Biochemist: The target is a DRBM domain-containing protein from Pleosporales.

Target sequence: MTERTRTRREPLPNLRGEDETEIQLLTQLIESGAWMLSPLRPPTCVIGRIPPEEVTDGGPKYCVSLYSMGNGGVKGLDSGPKHGLTRKEALSKLLFQVETELGRMMITDKREKREREEVRDREERRAGGSGNN

Starting minibinder sequence: MEDKPSAEELREIVEELNEKAKAAGLRIEVEEEEDRGVLIEIKNKKGTYILRAFFPFEDPDFYFVVRIDGNSLTIDLKKR

The two are predicted to dock like this:
Amino acid sequence: MTERTRTRREPLPNLRGEDETEIQLLTQLIESGAWMLSPLRPPTCVIGRIPPEEVTDGGPKYCVSLYSMGNGGVKGLDSGPKHGLTRKEALSKLLFQVETELGRMMITDKREKREREEVRDREERRAGGSGNN
Amino acid sequence: MEDKPSAEELREIVEELNEKAKAAGLRIEVEEEEDRGVLIEIKNKKGTYILRAFFPFEDPDFYFVVRIDGNSLTIDLKKR
Repeated sequence: MTERTRTRREPLPNLRGEDETEIQLLTQLIESGAWMLSPLRPPTCVIGRIPPEEVTDGGPKYCVSLYSMGNGGVKGLDSGPKHGLTRKEALSKLLFQVETELGRMMITDKREKREREEVRDREERRAGGSGNN
Repeated sequence: MEDKPSAEELREIVEELNEKAKAAGLRIEVEEEEDRGVLIEIKNKKGTYILRAFFPFEDPDFYFVVRIDGNSLTIDLKKR
């Protein structure tokens, strides 16, 4: 009896470079999402390969990081590194972090917006002299 | 505590995102990920992803039901 659901379908072999297409998509999503988190510094997603002599049995082979490019070159690490056996795995982990940070930002923004509206409503009642205060 | 919205907060956020996506001619999809939260995806008409955001939400008693009916999106929080 074969479990069919946990790993999903394996990628079809020798498709039109789908690994490279998917890598590009993941990179674009990571950079786009990270830019929403920090709009003053356009992010760059960098994929690195761990030197073969440093790869341990069953250990990661790739790492990915997000960097903010500033004046005069590459700056320090903003997010990462994330590691994986494949580029896709490492990128997927970084994407999840970005997605989670975006969700957190939206929650925070909604709570702050609600607080500002409550303050404004109280001030308008006082300024207008209408209703019960 | 700051990282987790209430069920009502999440419903409101998703509904606001849907209204903005609809106004911009974009599609929104909501997907539960293994009872750990929900992933919100916004795509253009060609299916290209525009935004992906993940909201931690872990409540063993509730799940989202998302219905798309023409130009309307309905999001309900249902008890398991």

Structural biologist: Every structure and binding effect we discuss is computed, not measured.

Biochemist: Does binding survive L17W, I50L and A53H in the binder intact?

Structural biologist: No, it is predicted to weaken, and the mutant has no reliable pose. Originally, L17 on the first helix and A53 on the third strand both meet target M106, with A53 also against target L102. I50, on that strand, only grazes target S32. Bulky tryptophan and histidine may crowd the hydrophobic patch, but the three mutations cannot be separated.

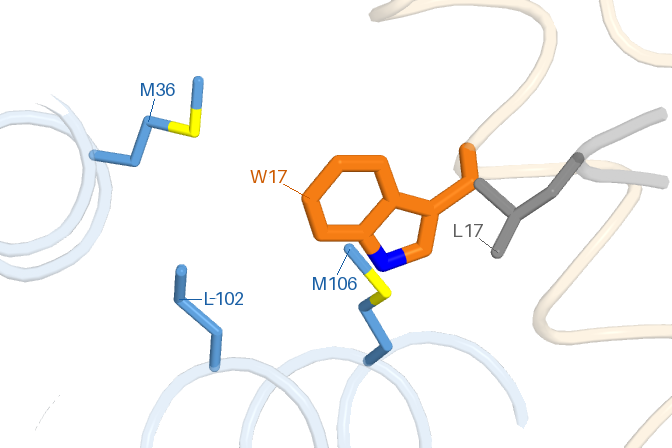
L17W overlaid on the earlier pose near target M36, L102 and M106, with the old side chain gray, the new orange and target residues blue. In every panel, a dashed line is a polar contact in that particular model; the text follows the consensus of the predictions, so the two can differ.

Biochemist: Does A53V alone help or hurt?

Structural biologist: It helps greatly in the prediction, making this the best design so far. Valine keeps alanine's contacts with target L102 and M106, and binder I13 now reaches M106 too. Valine suits a strand, and its extra methyl groups probably fill the patch better. The gain comes despite binder D3 losing its salt bridge to target R104.

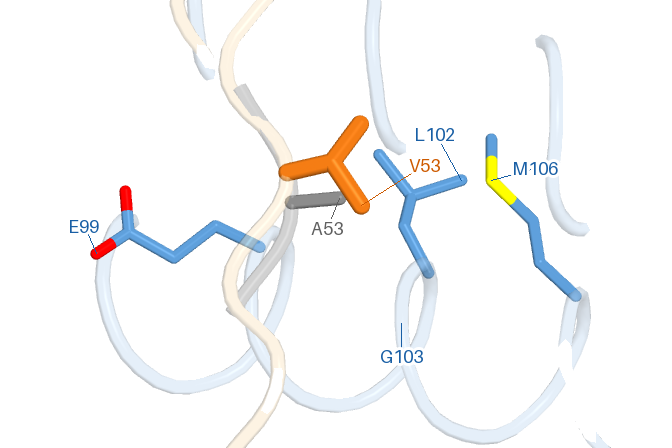
A53V beside target E99, L102, G103 and M106.

Biochemist: If E12R were the only difference from the best design so far, would binding remain the same?

Structural biologist: No, predicted binding would fall sharply, with no dependable pose. E12, on the first helix, lies against target K110 and forms a salt bridge with it. Arginine reverses the charge beside that lysine, so repulsion is a likely cause.

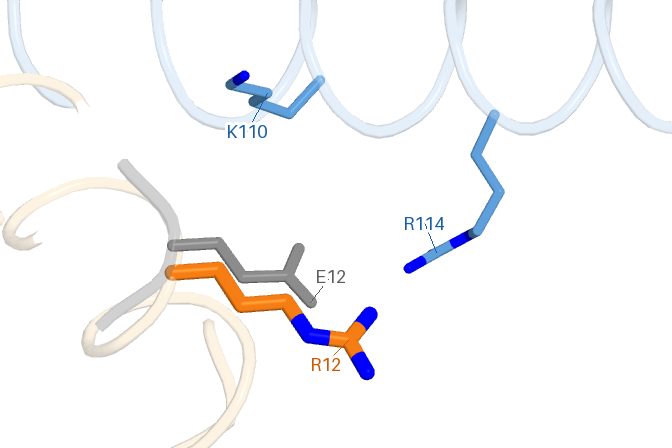
E12R with target K110 and R114.

Biochemist: Would a mutant with I50M, L51A and F55W be a stronger or a weaker candidate?

Structural biologist: Much weaker, it seems, and its placement is uncertain. All three are on the third strand. I50 only brushes the target, but L51 rests on target M36, and F55 covers target G103, M106 and I107. Alanine would remove hydrophobic surface and tryptophan may not fit, though neither is isolated here.

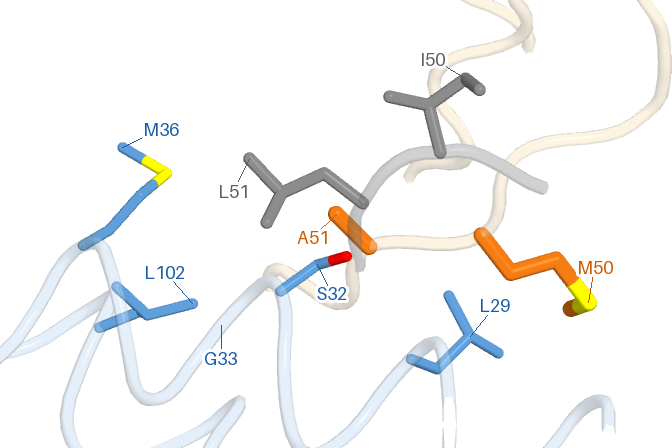
L51A and I50M overlaid on the earlier pose near target L29, S32, G33, M36 and L102.

Biochemist: Is a mutant with E2N, P5L and N18L worth synthesizing for tighter binding?

Structural biologist: Yes, likely worth it: predicted binding improves, so we carry all three forward. In the opening loop, L5 takes over proline's contact with target I107, while N2 only skims target R111, where E2 had a backbone hydrogen bond. Helix position 18 has no lasting target contact either way, and binder E12 loses its bridge to target K110. Leucine may suit I107 better, but these contacts don't explain the gain.

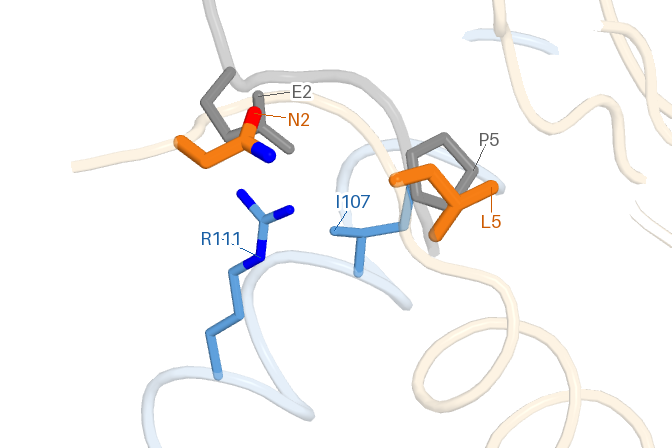
P5L and E2N beside target I107 and R111.

Biochemist: Does binding survive I40V intact?

Structural biologist: Yes, predicted binding is about the same, and we keep I40. On the second strand, neither residue touches the target consistently. Trimming a methyl group there seems tolerated, although binder L51 loses contact with target L102.

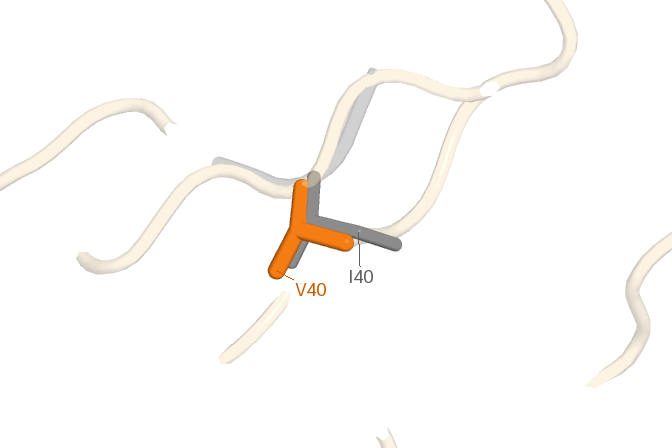
I40V, with no target residue close enough to draw.

Biochemist: Do I50M and F55Y help or hurt?

Structural biologist: They hurt badly in the model, leaving no trustworthy pose. I50 has only glancing contact with target L29 and S32, whereas F55 lies across target G103, M106 and I107. Tyrosine's hydroxyl may suit that nonpolar surface poorly. However, I50M also appeared alongside F55W, so it could contribute to both losses.

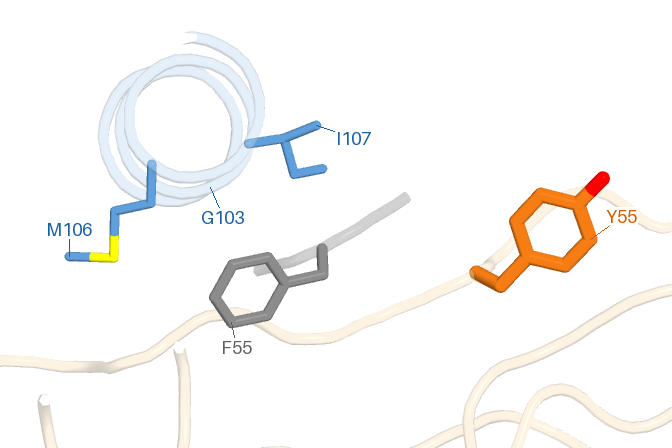
F55Y overlaid on the earlier pose near target G103, M106 and I107.

Biochemist: If F54I were the only change, would binding remain the same?

Structural biologist: No, it is expected to decrease. F54, on the third strand, contacts target F96, E99 and T100, and its backbone hydrogen-bonds to that of E99. Isoleucine preserves everything except the T100 contact. The broad aromatic ring probably covers this stretch of target helix better than a branched chain.

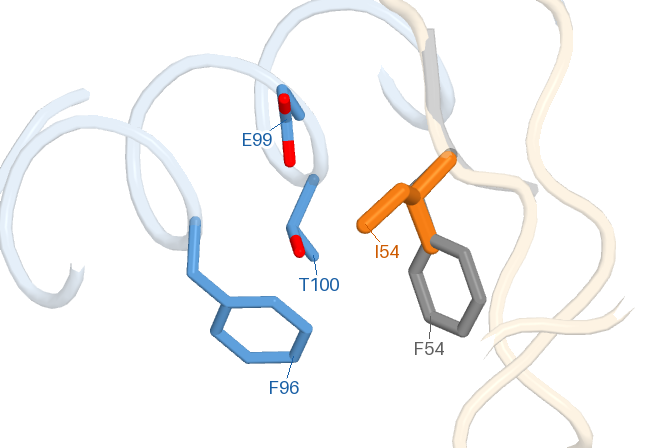
F54I against target F96, E99 and T100.

Biochemist: Would E9N, I13Y and R52V make a stronger or a weaker candidate?

Structural biologist: Far weaker, it seems, with no convincing pose. On the first helix, E9 pairs with target R111 and R114, and I13 nestles against target M106, I107 and K110. On the third strand, R52 pairs with target E99. The mutant removes both charges and enlarges a hydrophobic contact residue, any of which could matter.

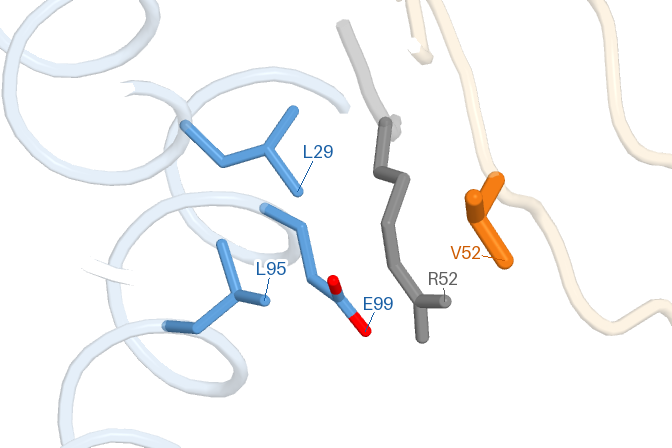
R52V overlaid on the earlier pose near target L29, L95 and E99.

Biochemist: Is the E12Q, I50Q and P56H mutant worth making?

Structural biologist: No, it probably binds much worse, and the prediction cannot place it reliably. E12 now leans on target K110 and bridges to target R114, a charge pairing glutamine cannot make. I50 is peripheral, while P56, at the third strand's end, touches target T100. Losing the acid fits the E12R result, but the other mutations may contribute.

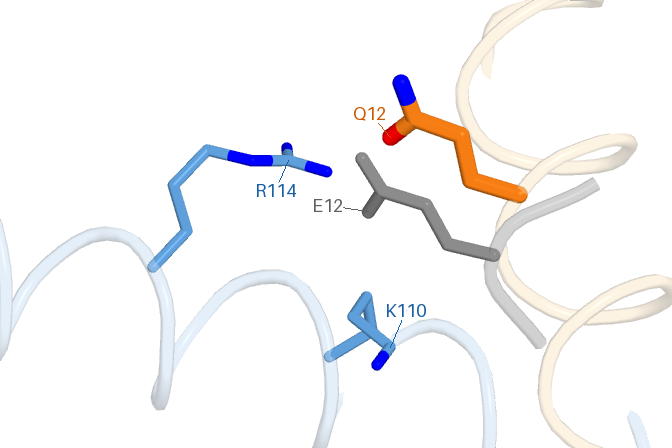
E12Q overlaid on the earlier pose near target K110 and R114.

Biochemist: Does binding survive E9K, L17Q and L51F intact?

Structural biologist: No, modelled binding weakens greatly, and the binder shifts. K9 loses glutamate's bridges to target R111 and R114, Q17 loses leucine's contact with target M106, and F51 keeps target M36 but not L102. Binder L5 moves from target I107 to M36. Charge reversal and lost hydrophobic contact plausibly dislodge the helix, though I can't apportion the effect.

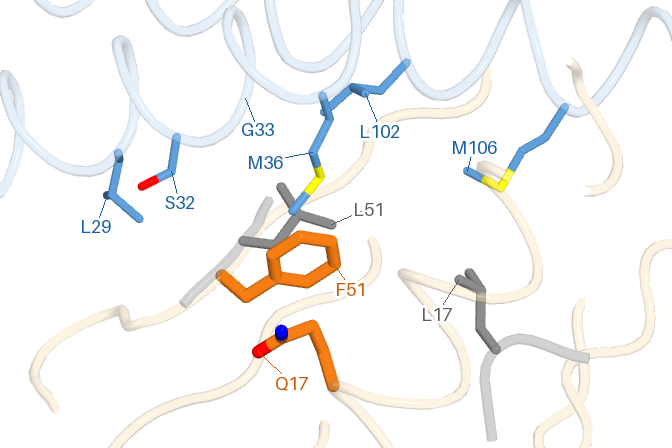
L51F and L17Q with target L29, S32, G33, M36, L102 and M106.

Biochemist: Do E16S and T48N help or hurt?

Structural biologist: They hurt predicted binding. E16, on the first helix, forms a salt bridge with target K110, whereas short, neutral serine makes no lasting contact. Loop position 48 has no stable target contact before or after, so the lost bridge is the likelier explanation.

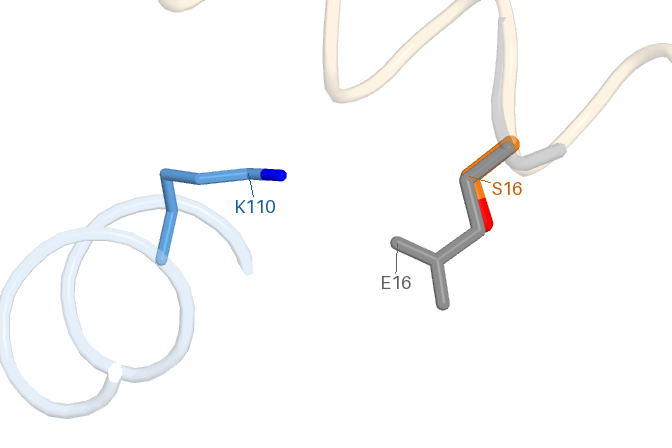
E16S near target K110.

Biochemist: If L17K and F54L were the only differences, would binding remain the same?

Structural biologist: No, computed binding would drop steeply, and no pose is credible. Lysine puts a charge where L17 meets hydrophobic target M106. Leucine removes the ring lying along target F96, E99 and T100, a loss already unfavorable with F54I. Either mutation could be responsible.

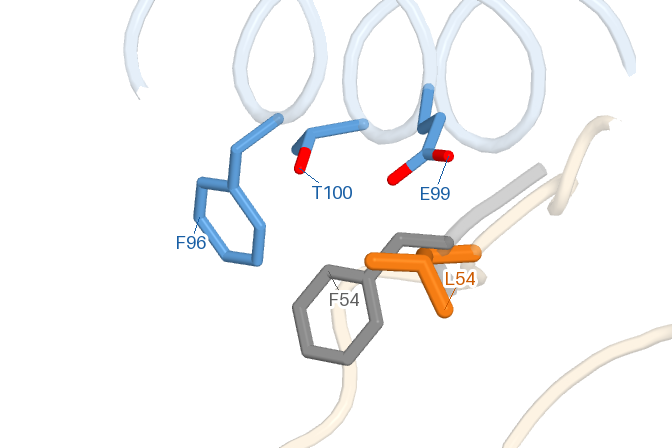
F54L overlaid on the earlier pose near target F96, E99 and T100.

Biochemist: Would E16L alone be a stronger or a weaker candidate?

Structural biologist: Much weaker, the prediction suggests. Leucine gives up the bridge to target K110 and gains no steady contact. Binder E12 picks up a bridge to K110, which apparently doesn't compensate. Together with E16S, this argues for an acid at 16, though the contacts don't explain why leucine fares worse than the serine mutant.

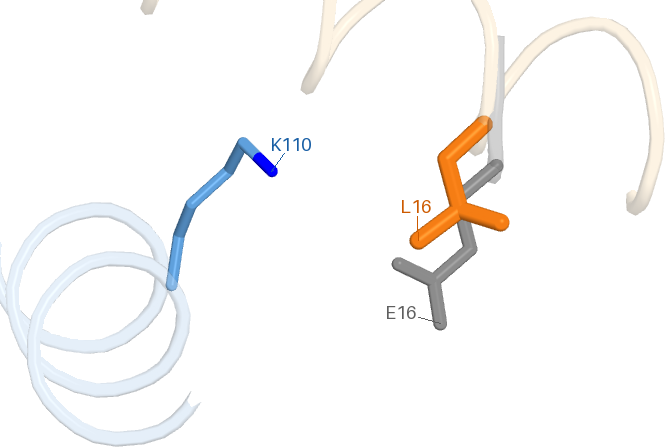
E16L near target K110.

Biochemist: Is a mutant with M1S and Y49P worth synthesizing?

Structural biologist: Yes, likely worth it: it is predicted to bind better and becomes the best design so far. Position 1 has no persistent target contact either way. P49, in the loop before the third strand, keeps tyrosine's contacts with target L25 and L29, while binder L51 loses target L102. Proline might stiffen the loop, but the contacts don't explain the improvement, and neither mutation is tested alone.

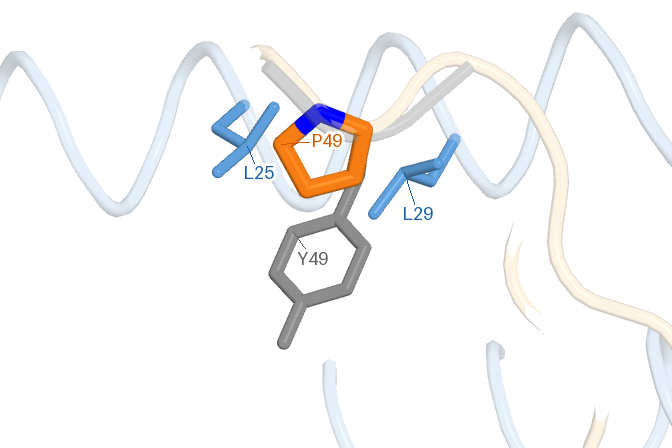
Y49P beside target L25 and L29.

Biochemist: Does binding survive F55Q and P56I intact?

Structural biologist: No, it is predicted to weaken severely, without a reliable pose. Polar glutamine replaces the ring covering target G103, M106 and I107. Isoleucine replaces the proline against target T100 and R104, freeing the backbone. Both are plausible costs.

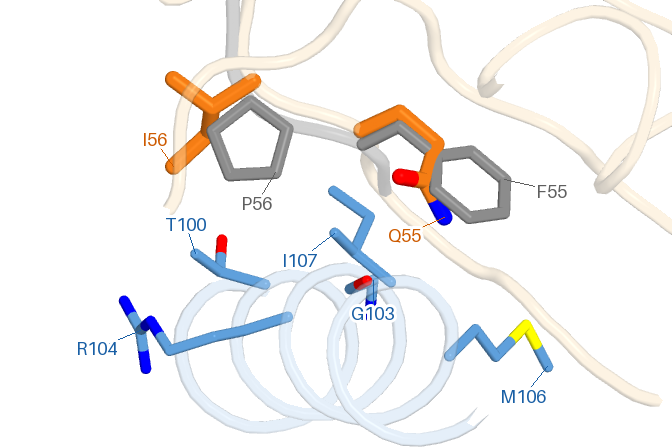
F55Q and P56I overlaid on the earlier pose near target T100, G103, R104, M106 and I107.

Biochemist: Do E9D, F54W and F55Y help or hurt?

Structural biologist: They hurt in the prediction, though the binder still docks. D9 keeps the bridge to target R111 and adds one to R114, and W54 retains all of phenylalanine's contacts. Y55 keeps target G103 and I107 but loses M106. That makes tyrosine my suspect, without proof, and shows it can be accommodated in this combination.

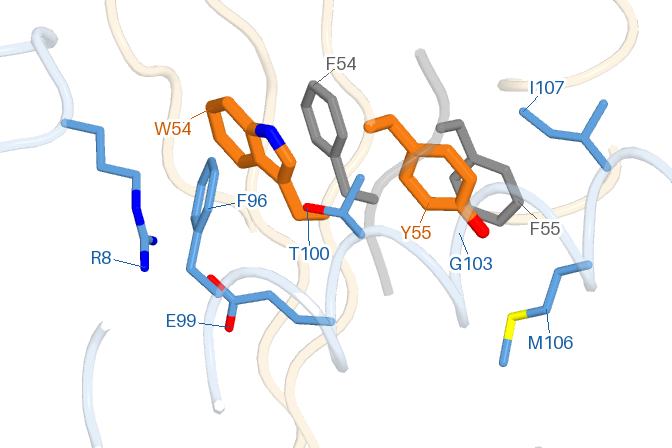
F54W and F55Y with target R8, F96, E99, T100, G103, M106 and I107.

Biochemist: Which design comes out best overall?

Structural biologist: The one carrying M1S, E2N, P5L, N18L, Y49P and A53V. It is predicted to bind far better than the starting design, with a confidently modelled interface.

Final sequence: SNDKLSAEELREIVEELLEKAKAAGLRIEVEEEEDRGVLIEIKNKKGTPILRVFFPFEDPDFYFVVRIDGNSLTIDLKKR

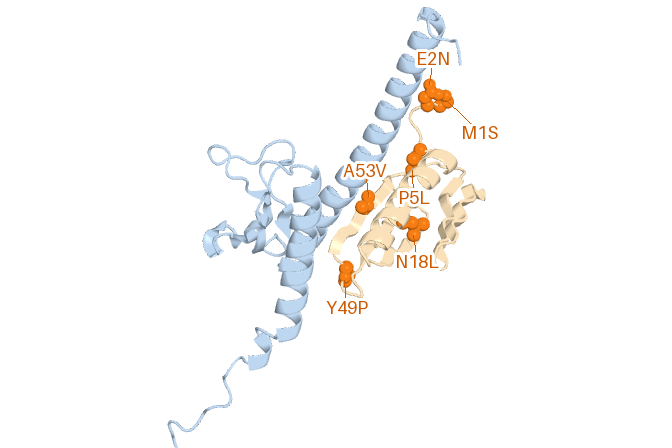
The final complex, with the target pale blue, the binder pale orange and side chains that differ from the start as orange spheres.

Biochemist: What does this target want from a binder?

Structural biologist: The predictions favor hydrophobic coverage of its helices, flanked by complementary charges. Binder I13, L17, V53 and F55 converge on target M106, and valine at 53 is the one gain traced to a single mutation. They favor an aromatic ring at 54, over target F96, E99 and T100, and phenylalanine at 55. Nonpolar binder L5, P49, L51 and P56 extend the contact surface.

They also favor acids at binder 9, 12 and 16, facing target K110, R111 and R114, while binder R52 pairs with target E99 and the opening loop hydrogen-bonds through its backbone to target R111.

The clearest things to avoid are a positive charge at binder 12, losing the acid at 16, and trading the ring at 54 for isoleucine. Polar or bulkier residues around target M106 also look unfavorable, though that evidence comes only from combined mutations.